Scientist: A glutamate juts from a loop near the start of our target, a DUF3515 domain-containing protein from Intrasporangiaceae. The target sequence is: MLSACTHAPEVALAPQASAPVCASAAWPASVSGNTRAATQPEDPSVAAWGDPAIIARCGMDPLAPTTQDCVTVDGVDWVVRPLSDGSAATTYGRDPAIEVLAPGTYGAVPLLLPAFTAVARSLPANGRHCS

The starting nanobody, numbered sequentially rather than by an antibody scheme, is: QVQLVESGGGLVQAGDSLRLACAASGITDSNYVIGWFRQAPGKEREYIARITWSGGRPYYADSVKGRYTISRDNAKNTAYLQMNSLKPEDTANYYCAARHPFVRSDTVKAYEYWGQGTQVTVSS

Modelled complex:
Amino acid sequence: MLSACTHAPEVALAPQASAPVCASAAWPASVSGNTRAATQPEDPSVAAWGDPAIIARCGMDPLAPTTQDCVTVDGVDWVVRPLSDGSAATTYGRDPAIEVLAPGTYGAVPLLLPAFTAVARSLPANGRHCS
Amino acid sequence: QVQLVESGGGLVQAGDSLRLACAASGITDSNYVIGWFRQAPGKEREYIARITWSGGRPYYADSVKGRYTISRDNAKNTAYLQMNSLKPEDTANYYCAARHPFVRSDTVKAYEYWGQGTQVTVSS
């Protein structure tokens, strides 16, 4: 029980974090039963939930075509990348893109992605889709 | 793969300064956090400092605040620990480590990647 030193997730802002669409991102109030957590820095383009934190960033540069797993959730395409202790999912076919980082304790990352559909749909499409 | 290699350890006298380096490779996520830990003989590994990889924001344990400075050089993919006013109590193996930002604590378990350590010995 020595987790009293819990701190806000420390997050780098994305390259296009200041884009108007990211400044107005309508992040969900909860993700997988977890409520919002403050981030360092605080910025409209980033959001976090829970402990350990699920972290979302708006303003990523669009992904190039890739052989990594691509999934469609609520009509939004995402590329999923494994991490050593979790997963990352980045919208495919949007500019700017959203990236979601999720620790492995919350299960498969596509199960979290419906919470981000509204924000993802607000991003301009560039015409590319999962194949 | 993330790989971490510490350097700069050695034998110094009390009151001296020493700079440790942590060369990192394979970092593909700009949000990694680099931490420094130390382990004195017969003791558990102790968190001492961390820095965010892309933002460069430093944090310190109370035991070293004011005497140690953590920094980062993105061009060299290297984090540094500057240790000033060294005391015999600072004698330890110093480890560099990395974790993802979704981990919200700085326990040993929180860090996934570890270097092999560099010994610092402070004589009186």

Colleague: That glutamate is target E10, which meets the nanobody's CDR2 and CDR3. All structures and outcomes here come from a predictive model, not from measurement. Each design mutates the incumbent, the best nanobody so far, and is compared with it.

Scientist: What does G55→N do? This CDR2 glycine has no steady target contact.

Colleague: It underperforms in silico, with no reliable binding pose, so the start remains the incumbent. Contacts don't explain this; the loop may need glycine's flexibility.

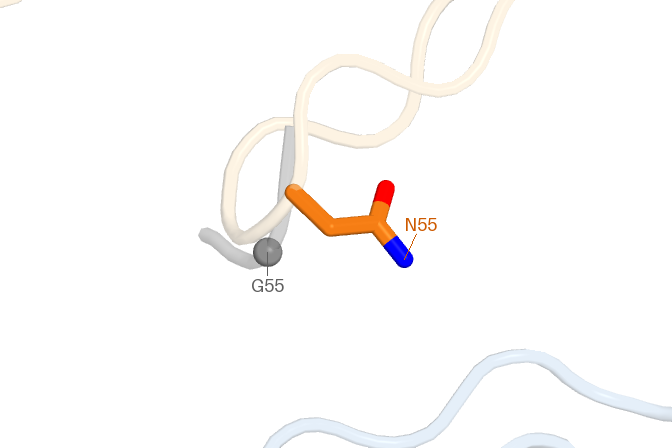
G55→N has no target residue near enough to draw; close-ups show old side chains gray, new ones orange and target residues blue. These views use one predicted model apiece and draw its polar contacts as dashes; the text counts only contacts that most of the models share.

Scientist: And S54→G with F102→W? S54 in CDR2 grazes target A12. F102 in CDR3 shares a backbone hydrogen bond with target A53 and packs against A53, D85, A102 and P103.

Colleague: The predicted effect is strongly positive, and both mutations carry forward. G54 still only grazes A12, while W102 keeps the old contacts and adds target L83, G86 and L101. Its larger ring probably fills this mostly nonpolar patch better, though the pair leaves credit unassigned.

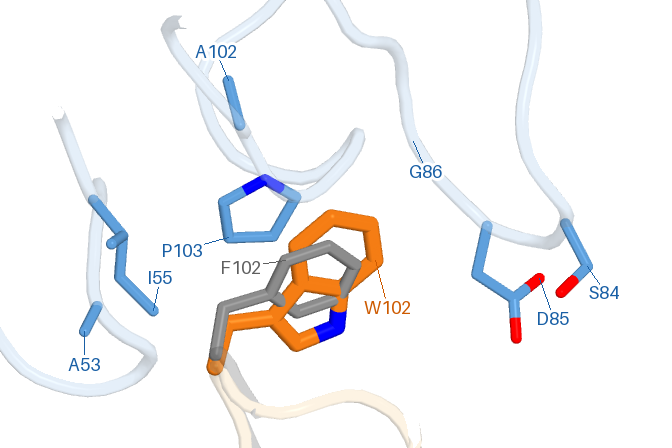
F102→W with target A53, D85, G86, A102 and P103.

Scientist: R99 in CDR3 hydrogen-bonds to target H7 and forms a salt bridge with E10. What about R99→Q?

Colleague: It comes out far behind in the prediction, without a dependable pose. Glutamine is shorter and neutral, so it presumably cannot replace those interactions.

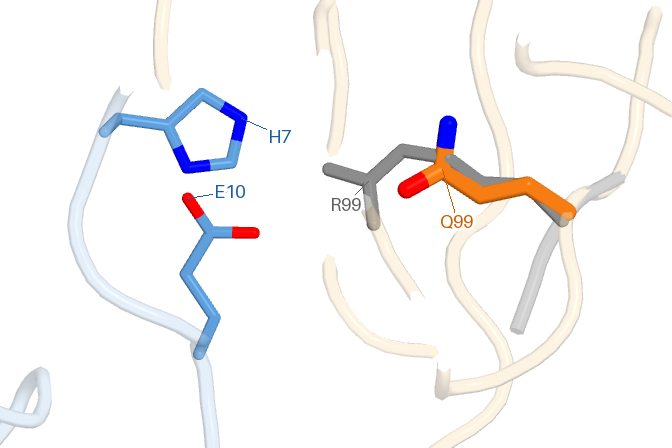
R99→Q, overlaid on the earlier pose, with target H7 and E10.

Scientist: How about T52→Y with W102→R? T52 in CDR2 brushes target E10, and W102 occupies the patch around target A53 and P103.

Colleague: This design underperforms badly in silico, and its placement is uncertain. Arginine may suit the nonpolar patch poorly, or tyrosine may crowd the loop.

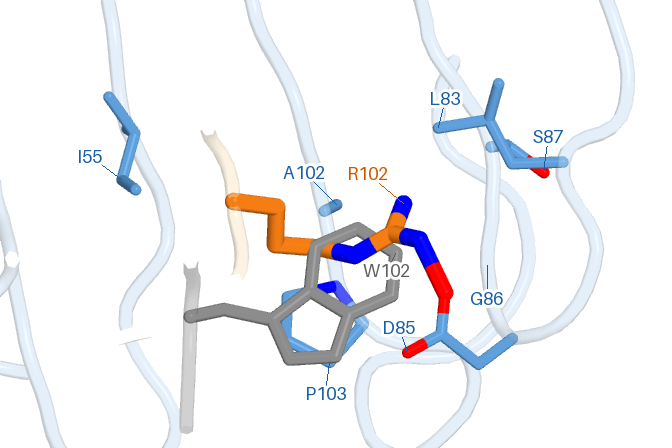
W102→R with target I55, L83, D85, A102 and P103.

Scientist: And Y59→D with W102→F? Y59 in CDR2 rests against target E10, while W102 covers that same patch.

Colleague: The predicted effect is strongly negative, with no trustworthy pose. Aspartate could repel E10 and phenylalanine offers less surface, but either could be responsible.

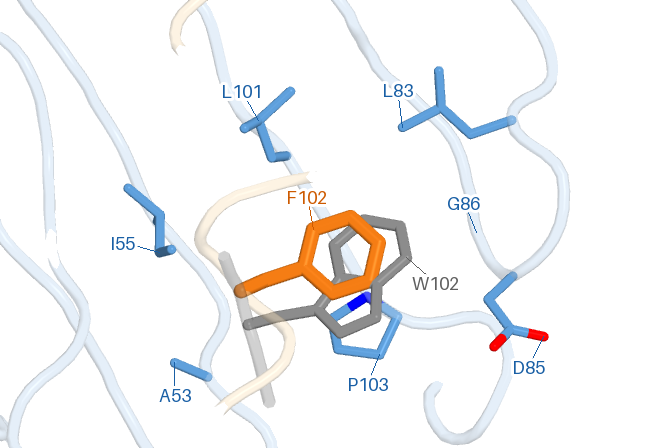
W102→F with target A53, L83, D85, L101 and P103.

Scientist: What of T52→H with R99→S? T52 just reaches target E10, and R99 engages both H7 and E10.

Colleague: The pair falls far behind in the prediction. H52 hydrogen-bonds to the target's E10 backbone and packs on E10, V11 and A12, but S99 holds nothing steadily. Nanobody R50 and R104 also lose contacts with H7. Shortening residue 99 plausibly loosens this region, though it isn't isolated here.

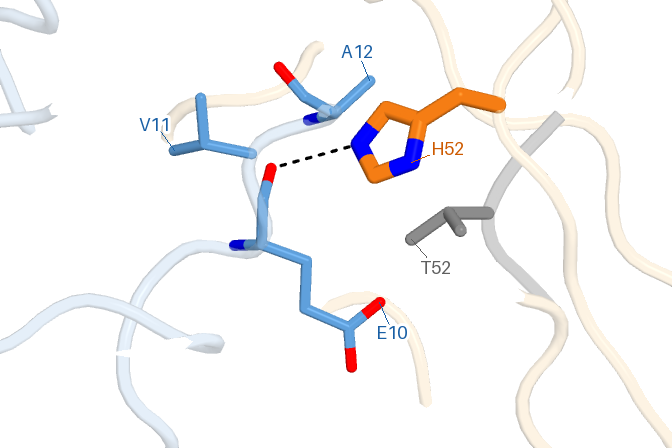
T52→H with target E10, V11 and A12.

Scientist: Suppose we pair S30→E with R99→K. S30 in CDR1 hydrogen-bonds to target R57, and R99 still holds H7 and E10.

Colleague: That outperforms the incumbent in silico and replaces it. E30 forms a salt bridge with R57 and packs on target A12. K99 keeps the H7 hydrogen bond without bridging to E10, so that bridge appears dispensable here. The new charge pair may explain the gain, but neither mutation appears alone.

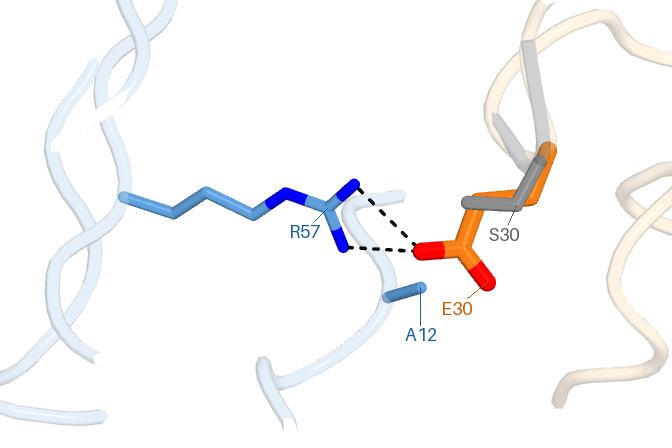
S30→E with target A12 and R57.

Scientist: What about R104→K in CDR3? The arginine hydrogen-bonds to the target backbone at H7 and G50, and packs on P9 and D51.

Colleague: It underperforms by a wide margin in silico. Lysine keeps the packing, the G50 bond and the backbone-to-backbone bond with H7, but loses the side-chain bond to H7's backbone. Arginine's branched tip can probably span two backbone sites where lysine's single amine cannot.

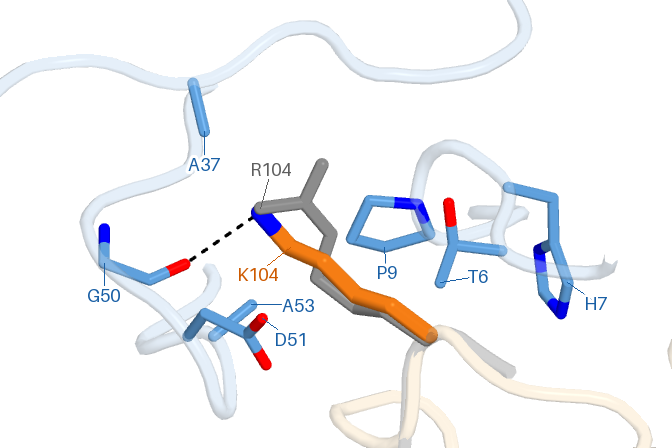
R104→K with target H7, P9, G50 and D51.

Scientist: And T52→I alone? In the incumbent, the threonine packs on target E10.

Colleague: It comes out ahead in the prediction and is carried forward. Isoleucine keeps E10 and also reaches target A12, suggesting that a little more nonpolar surface suits this loop.

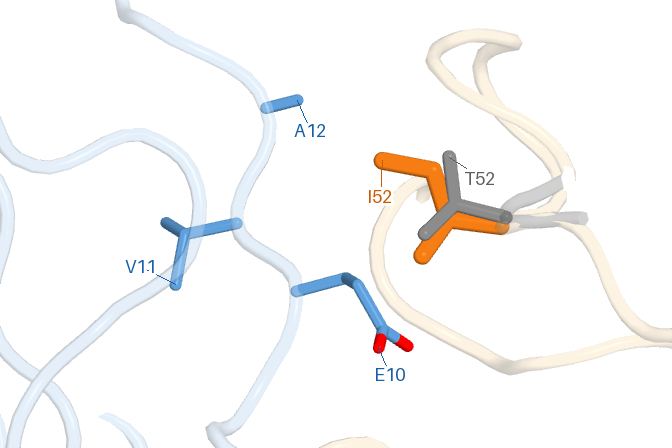
T52→I with target E10, V11 and A12.

Scientist: How do E112→F and Y113→F fare in CDR3? E112 lies near the like-charged target D85, and Y113 hydrogen-bonds to target S84.

Colleague: The prediction is about level, so the incumbent stays. F112 skims S84, and F113 has no steady contact. Relieving repulsion may offset the lost bond, or neither may matter much.

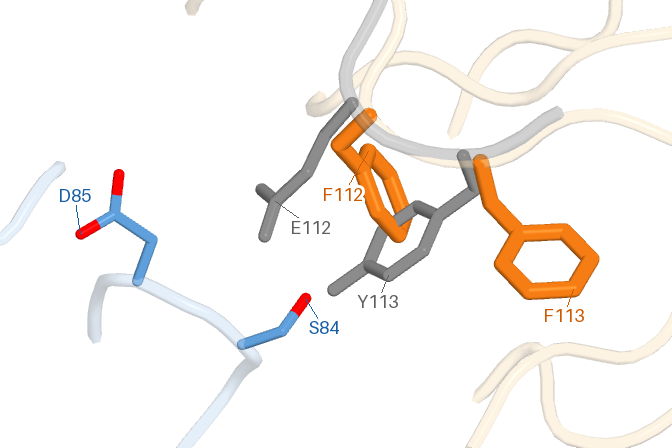
E112→F and Y113→F with target S84 and D85.

Scientist: H100 in CDR3 packs on target S84 and hydrogen-bonds to its side chain and backbone. What does H100→W do?

Colleague: It roughly ties in silico and isn't kept. Tryptophan retains the side-chain bond, loses the backbone one and packs on target L83. With other contacts shifting too, gains and losses seem to cancel.

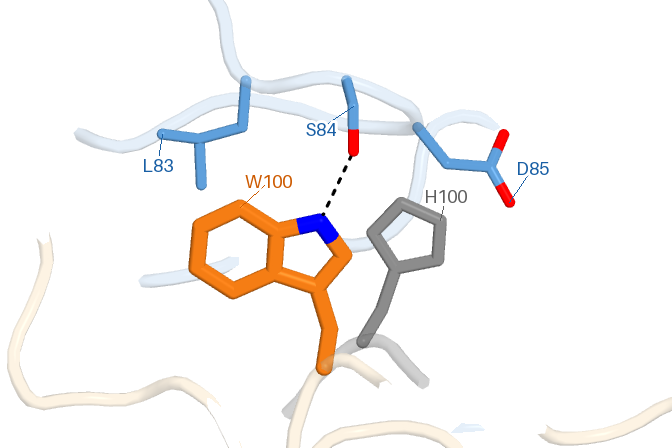
H100→W with target L83, S84 and D85.

Scientist: And Y32→R with H100→F? Y32 in CDR1 lightly touches target L83 and S84, while H100 has its two bonds to S84.

Colleague: The predicted effect is negative. R32 only brushes S84, and F100 packs on target L83, S84 and D85 without hydrogen bonding. Unlike histidine or tryptophan, phenylalanine has no ring nitrogen to offer, which may matter, though R32 could share the blame.

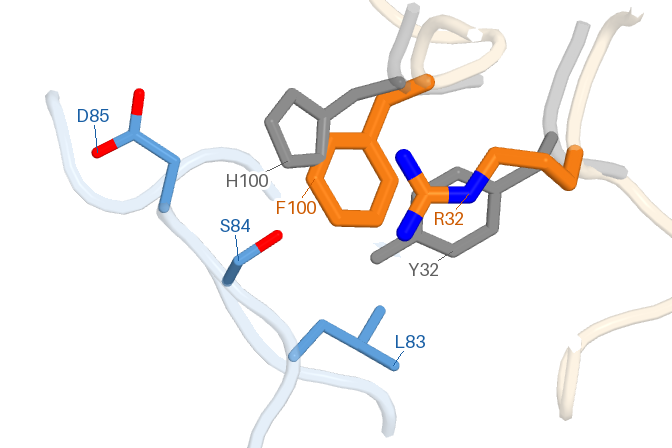
Y32→R and H100→F with target L83, S84 and D85.

Scientist: What about W102→F by itself? The tryptophan now contacts target P52, A53, L83, D85, G86, L101, A102 and P103.

Colleague: It comes out far behind in the prediction. Phenylalanine keeps the A53 backbone bond, but its packing shrinks to A53, A102 and P103, and nanobody H100 loses its bond to the S84 backbone. This isolates position 102 and supports the idea that the patch favors the larger ring.

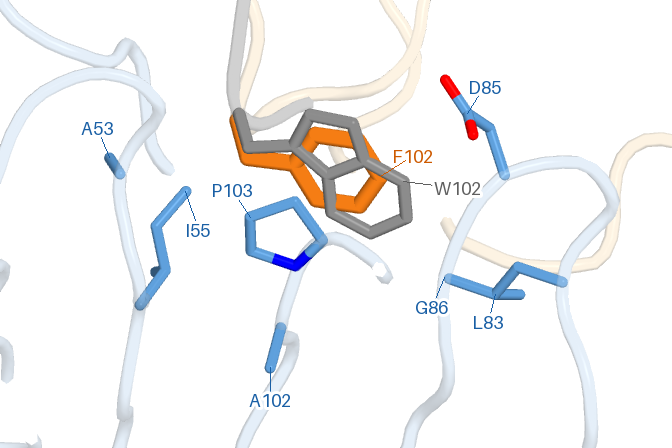
W102→F with target A53, L83, D85, A102 and P103.

Scientist: And R104→I with D106→E? R104 bonds to the target backbone at H7 and G50, while D106 in CDR3 hardly touches H7.

Colleague: The design underperforms severely in silico, with no convincing pose. Isoleucine's side chain cannot hydrogen-bond, which fits the lysine result, although E106 may contribute.

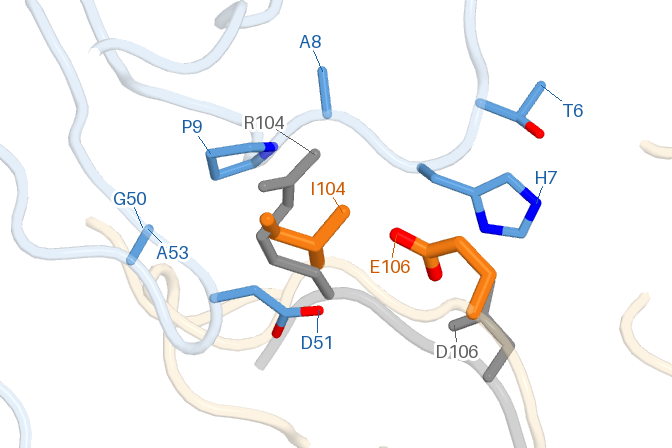
R104→I and D106→E with target H7, P9, G50 and D51.

Scientist: What happens with N31→I and I52→T? N31 in CDR1 hydrogen-bonds to the target's A12 backbone and packs on L101; I52 packs on E10 and A12.

Colleague: The predicted effect is large and negative. I31 packs on target L83 and L101 but loses the hydrogen bond. T52 retains only E10, and nanobody E30 also leaves A12. Losing hold of A12 is a plausible cause, with the blame possibly shared.

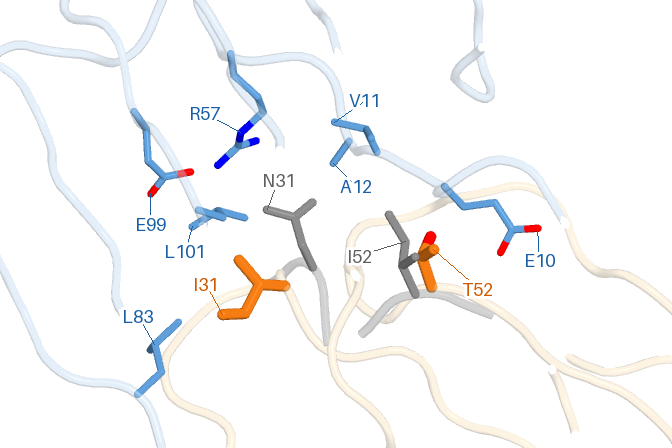
N31→I and I52→T with target E10, A12, L83 and L101.

Scientist: So which design is best overall?

Colleague: The one combining S30→E, T52→I, S54→G, R99→K and F102→W. It comes out far ahead of the start in the prediction, with a confidently modelled interface. Its sequence is: QVQLVESGGGLVQAGDSLRLACAASGITDENYVIGWFRQAPGKEREYIARIIWGGGRPYYADSVKGRYTISRDNAKNTAYLQMNSLKPEDTANYYCAAKHPWVRSDTVKAYEYWGQGTQVTVSS

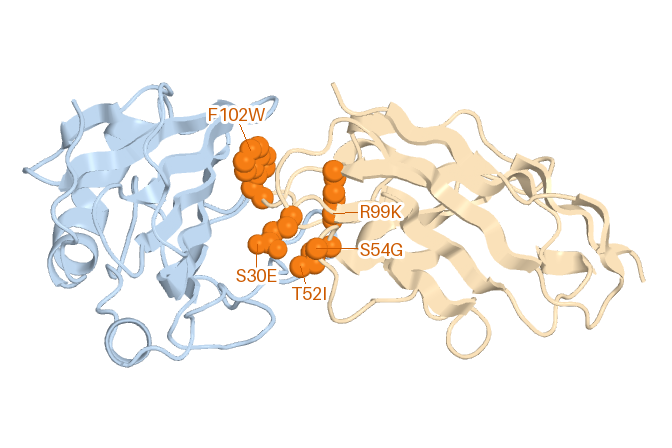
The final complex, with the target pale blue, the nanobody pale orange and side chains that differ from the start as orange spheres.

Scientist: What does this target want from a binder?

Colleague: The predictions most clearly favor two CDR3 anchors: tryptophan at 102, covering the target's patch around A53, L83 and P103, and arginine at 104, bonding to the backbone of target H7 and G50. They also favor a long, basic residue at 99 reaching target H7, isoleucine at 52 against target E10 and A12, and glycine at 55.

With less certainty, they favor glutamate at 30 opposite target R57, asparagine at 31 for the target's A12 backbone, and a hydrogen-bonding ring at 100 beside target S84. Nanobody positions 112 and 113 look tolerant. The predictions argue against neutralizing 99, shrinking the ring at 102 or replacing the arginine at 104, even with lysine.